Reshaping a minibinder against a cupin protein

A tryptophan on a strand of the target lay in the middle of the binding site, between a helix on one side and polar strand residues and a loop on the other. The target was a mannose-6-phosphate isomerase-like protein of the cupin superfamily, from Actinomycetota, and the binder was a helical minibinder of 63 residues.

Target sequence: MSRTAAPLSLSALVELVQDLAADPSTWAPRLERHPDRRWWTRLAGDDTVDVWLITWPGGGSTDLHDHGSSSAAFTVVEGVLEEVRPEPSGGLEAADLREGQVQWVAPGVVHDVRNATSTPAASIHAYSPPLEQMTYYRRAPGGLEPAYTITGDEPEQAW

Starting binder: SAFLRSTLNRLRRYVDSPAVVAGVIDIVEAVLRKARRNGLEGLSDDDREFIESVARVLEAAAQ

All structures were predicted, and each effect came from comparing computed interfaces, not from measurement.

The starting binder faced that tryptophan, Trp104, with its first two helices, which were joined by a loop. Each trial altered the best design so far and was compared with it.

The first trial made A19I in the binder's second helix, where Ala19 grazed the target's Ala106, Pro107 and Val109. The predicted effect on binding was a large loss. No reliable pose emerged, perhaps because a branched side chain could not fit so close to the target's loop.

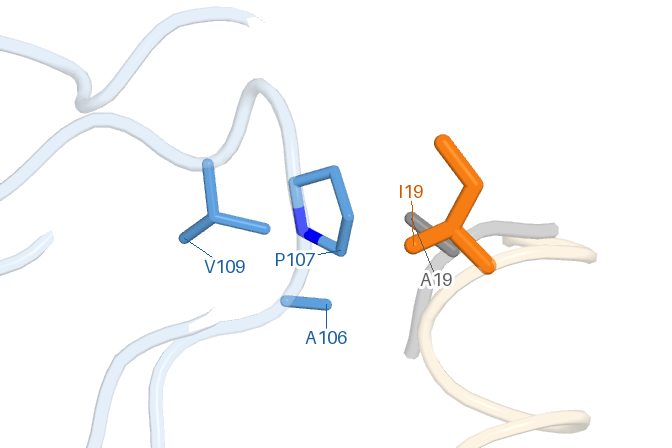
A19I beside target Ala106, Pro107 and Val109, with the old side chain gray, the new one orange and target residues blue, as in all close-ups. Here and below, any dashes link polar atoms that lie close in one sampled model; the description keeps to bonds found in a majority of the models.

The neighboring binder residue, Val20, lightly touched the target's Trp104, Ala106 and Val109. When V20F was introduced, the modelled complex was much weaker. The binder could not be placed with confidence, suggesting that the space suited valine but not an aromatic ring.

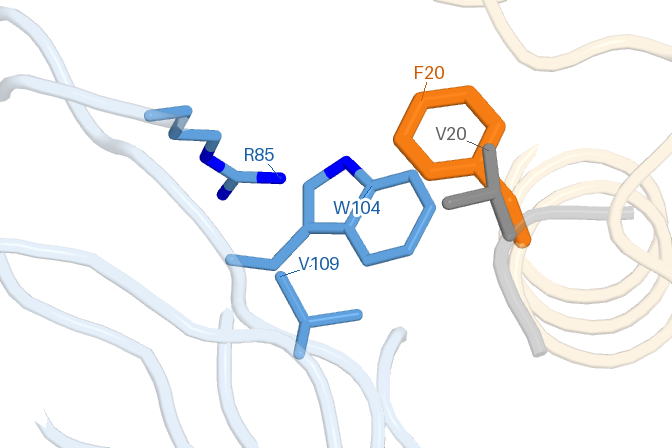
V20F near target Arg85, Trp104 and Val109.

G23L added a side chain one turn along the same helix, where the binder's Gly23 just reached the target's Leu10 and Trp104. The substitution was expected to lower affinity sharply. Again there was no dependable pose. Glycine probably let the helix lie close to the target, so its sparse contacts need not have meant spare room.

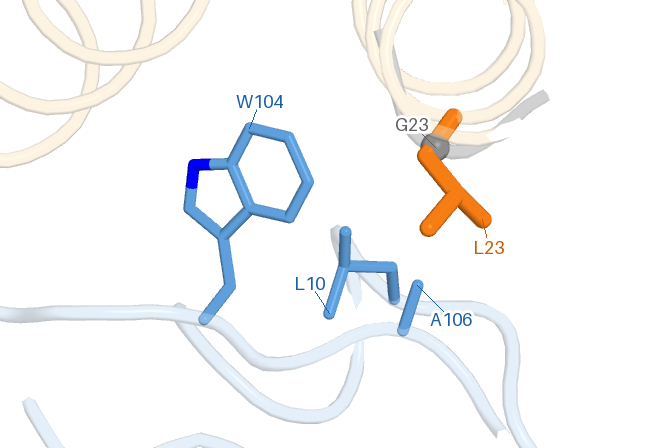
G23L near target Leu10, Trp104 and Ala106.

In the binder's first helix, Arg10 formed a salt bridge with the target's Glu83, hydrogen-bonded to Gln103 and the Trp104 backbone, and packed against Gln103, Trp104 and the like-charged Arg85. Once R10Q was made, the predicted interaction was greatly strengthened. Gln10 gave up the salt bridge but kept the hydrogen bonds and added one to Arg85, while the binder's Tyr14 lost a hydrogen bond to target Glu93. Replacing charge repulsion with a neutral hydrogen-bonding amide probably outweighed those losses. R10Q was carried forward.

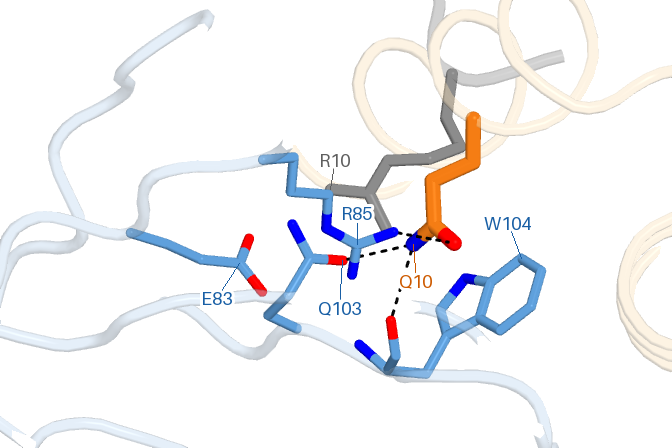
R10Q among target Glu83, Arg85, Gln103 and Trp104.

F3K altered the start of the first helix, where the binder's Phe3 rested against the target's Val14, Val102 and Trp104. The prediction classed it as strongly affinity-reducing. No credible pose was found, as might follow from putting a charge into a hydrophobic patch.

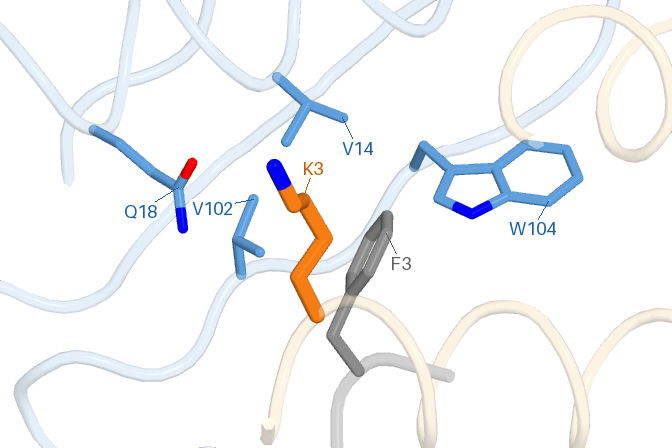
F3K near target Val14, Gln18, Val102 and Trp104.

F3W offered the same patch a larger ring in place of Phe3. The computed result was a large loss of binding. The binder's Trp3 still packed on target Val14 and Val102, but no longer on Trp104. Hydrophobicity alone was apparently insufficient, and the size and shape of phenylalanine seemed to matter too.

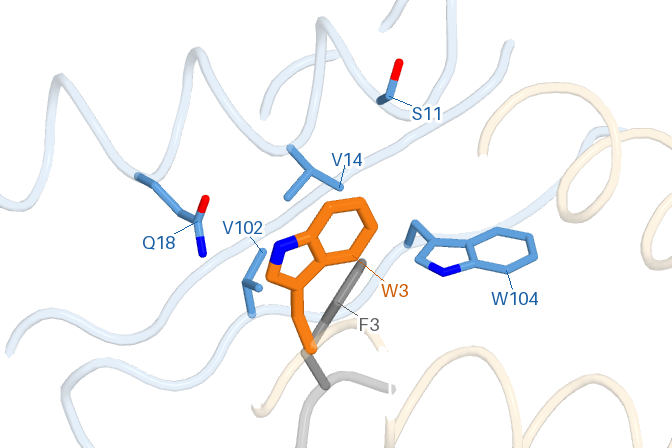
F3W near target Ser11, Val14, Gln18, Val102 and Trp104.

Ser6, in the binder's first helix, hydrogen-bonded to the target's Gln103. With S6Q introduced, the predicted complex was about as tight as before. Gln6 kept that bond, packed on Gln103 and reached the backbone of target Val102. Elsewhere, the binder's Arg13 lost its salt bridge to target Glu87, and its Tyr14 lost a hydrogen bond to the target's Pro86 backbone. Gains and losses may have cancelled, and Ser6 was retained.

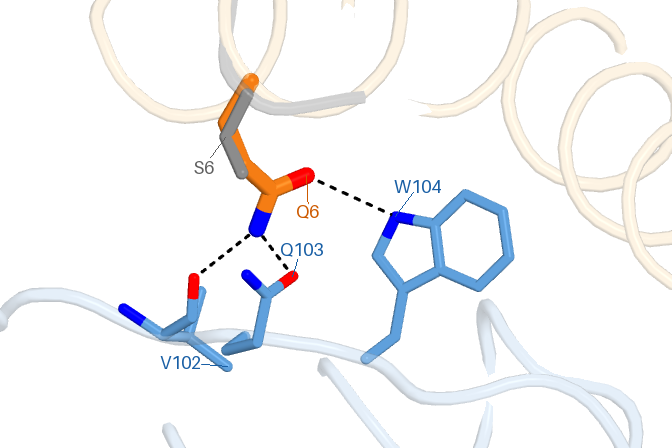
S6Q beside target Val102, Gln103 and Trp104.

The next trial combined F3D and R13E in the first helix. The binder's Phe3 had covered the hydrophobic patch, and its Arg13 had formed salt bridges with the target's Glu87 and Glu93. The pair was expected to lower affinity greatly, and it yielded no trustworthy pose. Burying an aspartate and facing glutamates with another glutamate were both plausible causes, but their shares could not be separated.

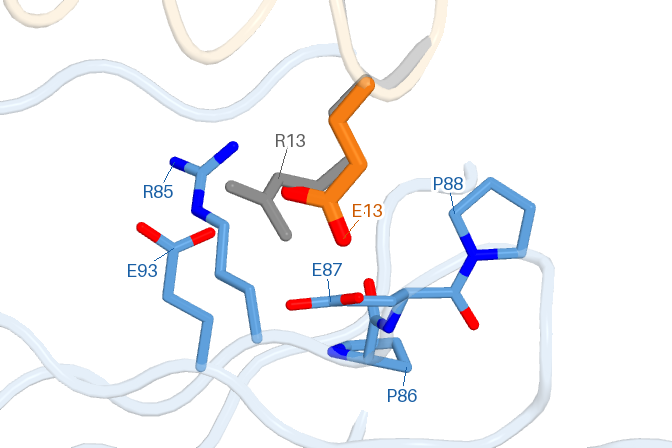
R13E near target Arg85, Pro86, Glu87, Pro88 and Glu93, with the variant laid onto the earlier design's pose.

Ala30, in the binder's second helix, brushed the target's Ser11. Once A30G was made, the modelled interaction was undermined. Gly30 touched Ser11 just as lightly, so the contacts did not explain the result. Glycine's flexibility may have made the helix less stable.

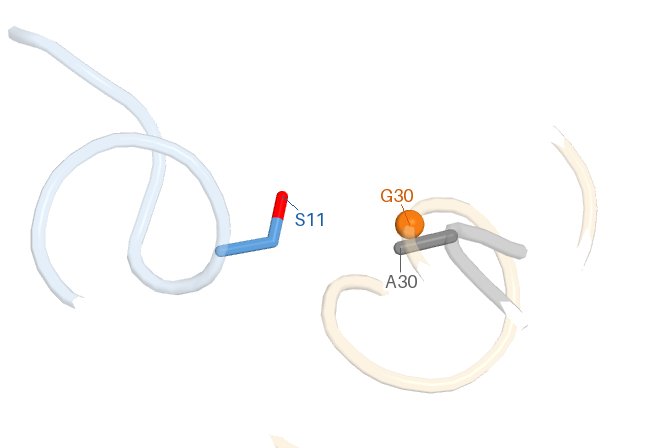
A30G beside target Ser11.

Q10H and R13A were tried together, replacing the binder residues that bonded to the target's Arg85, Gln103 and Trp104 backbone and to its Glu87 and Glu93, respectively. The predicted classification was strongly affinity-reducing. His10 still bonded to Arg85 and packed on Arg85, Trp104 and Val109, but lacked the other hydrogen bonds. Ala13 packed on target Pro88 and could form no salt bridges. New packing apparently failed to replace polar pairing, though neither substitution could be blamed alone.

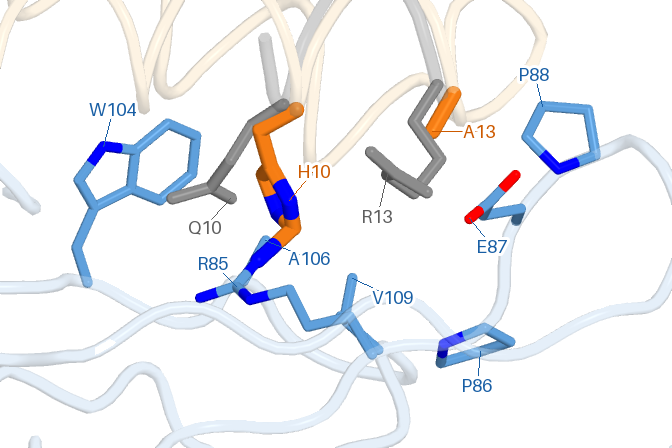
Q10H and R13A among target Arg85, Pro86, Glu87, Pro88, Trp104, Ala106 and Val109.

Y14W changed the binder's loop, where Tyr14 hydrogen-bonded to the target's Pro86 backbone and packed on Val109. The prediction for binding was essentially no change. Trp14 exchanged those contacts for packing on target Glu87 and Pro88, suggesting that this edge of the site could accept an aromatic ring in more than one way. Tyr14 was retained.

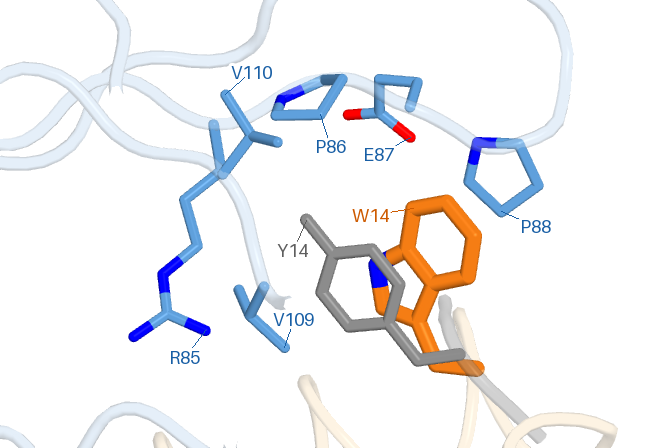
Y14W near target Arg85, Pro86, Glu87, Pro88, Val109 and Val110.

A19L and I27V both lay in the second helix. In the best design so far, the binder's Ala19 packed on target Pro107, and its Ile27 on target Ser11. When both were introduced, the computed complex was weaker. Leu19 still met Pro107, but Val27 made no persistent contact, and the binder's Tyr14 lost its bond to Pro86. Either extra bulk at position 19 or shorter reach at position 27 could have been responsible.

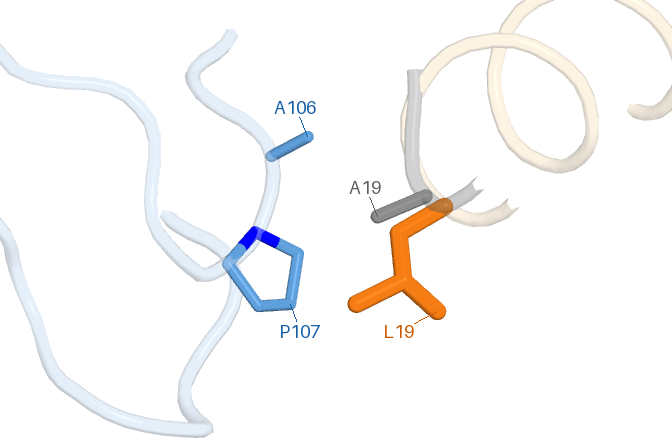
A19L beside target Ala106 and Pro107.

Q10R was then paired with Y14Q. The binder's Gln10 had bonded to the target's Arg85, Gln103 and Trp104 backbone, and its Tyr14 had contacted Pro86 and Val109. The combination was expected to reduce affinity greatly. Arg10 regained the Glu83 salt bridge but sat beside Arg85 without glutamine's hydrogen bonds, while Gln14 bonded only to Arg85. Renewed repulsion was a likely cause, although losing the ring may have contributed.

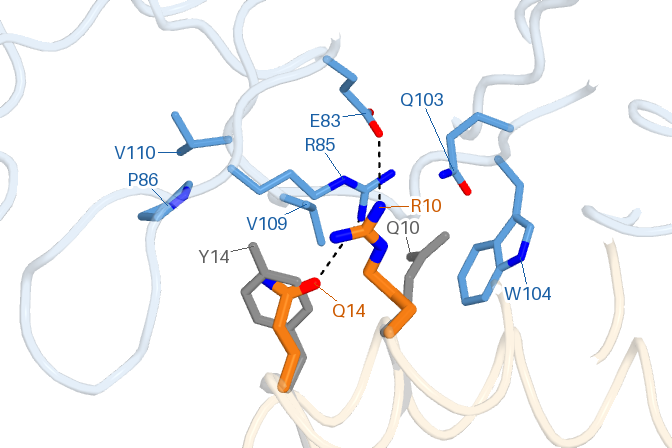
Q10R and Y14Q among target Glu83, Arg85, Pro86, Gln103, Trp104, Val109 and Val110.

Another trial combined the same replacement of Gln10, Q10R, with A2I, at a binder alanine that skimmed the target's Gln101. Once these were made, the predicted interaction was severely undermined. Ile2 packed on Gln101, and Arg10 bonded to target Glu83, Gln103 and the Trp104 backbone, yet again lay close to Arg85. A2I was not tested alone, but the result agreed with the earlier direct comparison of arginine and glutamine.

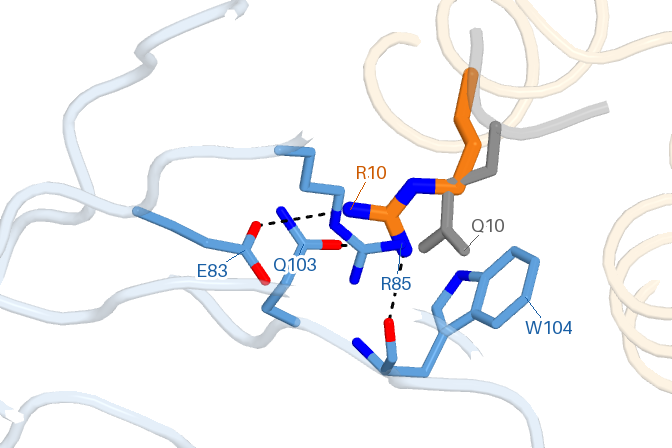
Q10R among target Glu83, Arg85, Gln103 and Trp104.

V15I and S17H altered the binder's loop, where neither Val15 nor Ser17 touched the target consistently. The pair was predicted to be affinity-enhancing. His17 packed on target Val109 and the binder's Val20 settled against Trp104, whereas Ile15 still made no lasting contact. The binder's Arg13 lost its bridge to target Glu87, and its Tyr14 the bond to Pro86. The gain may have come from the new packing or from a better-seated loop, and could not be assigned to either substitution. Both were carried forward.

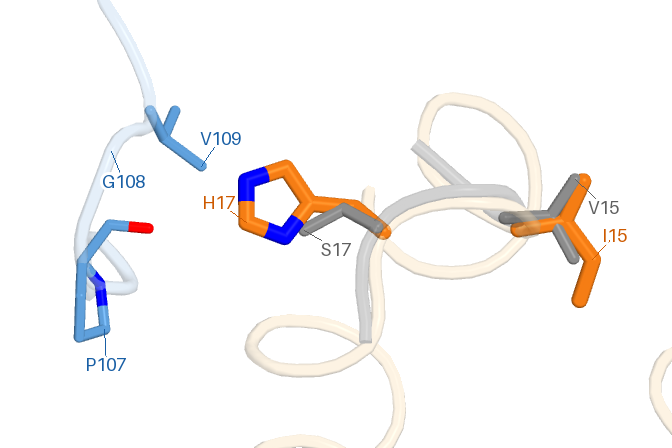
S17H and V15I near target Pro107, Gly108 and Val109.

D26L replaced an aspartate in the binder's second helix that hydrogen-bonded to the backbone of target Leu10 and Ser11 and to the Ser11 side chain. The predicted outcome was a large loss of binding, with no convincing pose. A carboxylate is well suited to accepting hydrogen bonds from exposed backbone amides at the start of a helix, and leucine presumably left those target groups without a partner.

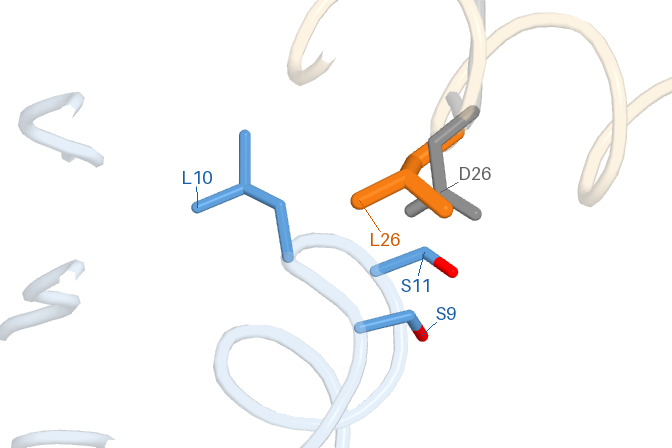
D26L near target Ser9, Leu10 and Ser11, with the variant laid onto the earlier design's pose.

The binder's Val20 now packed on the target's Trp104 and Ala106. When V20L was introduced, the modelled complex was much weaker. Leu20 kept both contacts, but the binder's Asp26 lost its bond to the target's Leu10 backbone, and its Tyr14 traded packing on Arg85 and Val109 for a bond to Pro86. As with phenylalanine here, the larger side chain probably kept the binder from seating properly.

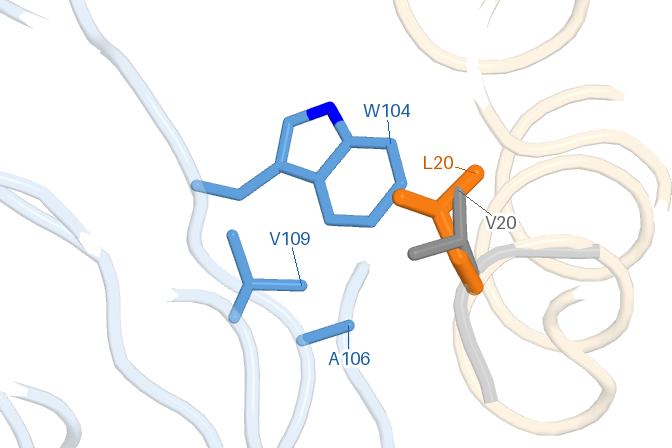
V20L beside target Trp104, Ala106 and Val109.

F3W and Q10W put tryptophans at the binder's Phe3, on the hydrophobic patch, and at its Gln10, which bonded to target Arg85, Gln103 and Trp104. Together they were expected to lower affinity steeply. Trp3 touched the same residues as Phe3, but Trp10 merely packed on Arg85, and the binder's Asp26 and Tyr14 changed contacts as they had with V20L. Lost hydrogen bonds probably hurt, though F3W alone had already been costly.

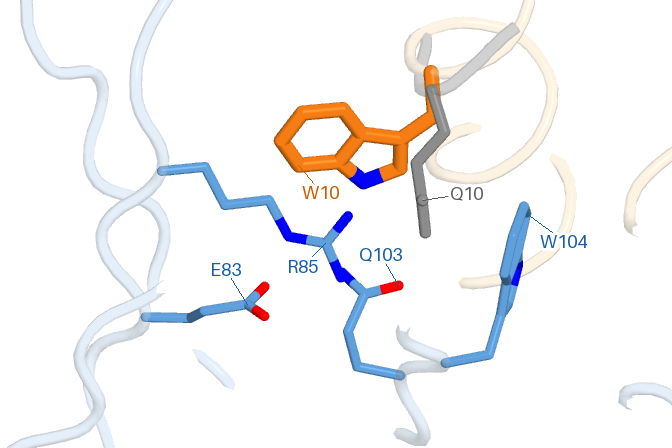
Q10W among target Glu83, Arg85, Gln103 and Trp104.

Q10I and H17W replaced the same hydrogen-bonding glutamine and the binder histidine resting on target Val109. Once both were made, the computed interaction was badly undermined, and no reliable pose remained. Isoleucine could not supply glutamine's hydrogen bonds, and tryptophan may have crowded the loop, but the trial did not distinguish these explanations.

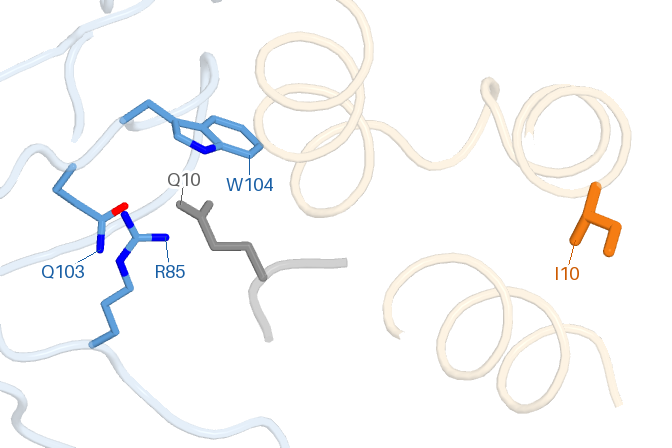
Q10I near target Arg85, Gln103 and Trp104, with the variant laid onto the earlier design's pose.

The best design overall carried R10Q, V15I and S17H. It had a confidently modelled interface and was predicted to bind far better than the starting design.

Final binder: SAFLRSTLNQLRRYIDHPAVVAGVIDIVEAVLRKARRNGLEGLSDDDREFIESVARVLEAAAQ

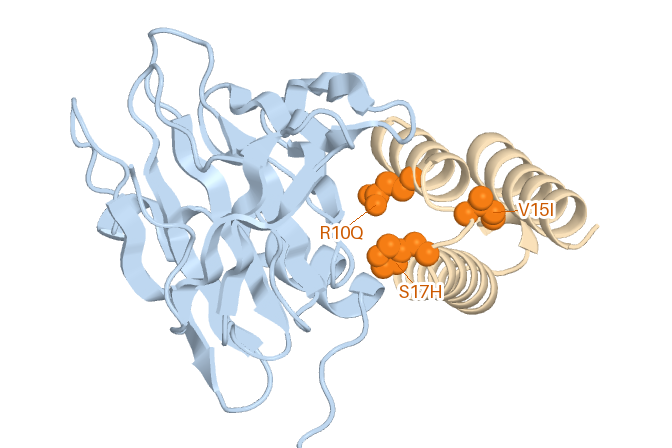
The whole final complex, with the target pale blue, the binder pale orange and side chains that differ from the start as orange spheres.

The predictions favored a close fit around the target's Trp104, supplied by the binder's Phe3, Thr7, Val20, Val24 and Ile27, with small residues at positions 19 and 23. On either side, they favored precise polar partners: neutral glutamine at binder position 10 for target Arg85, Gln103 and the Trp104 backbone, and aspartate at position 26 for target Leu10 and Ser11. The binder's Arg13 complemented target Glu93, although it was never changed alone, and the loop did best with Ile15 and His17 together. Binder position 6 tolerated serine or glutamine, and position 14 tyrosine or tryptophan. The predictions disfavored a positive charge beside target Arg85 and, in the binder, a charge or larger ring at position 3, extra bulk at positions 19, 20 and 23, leucine at position 26 and glycine at position 30.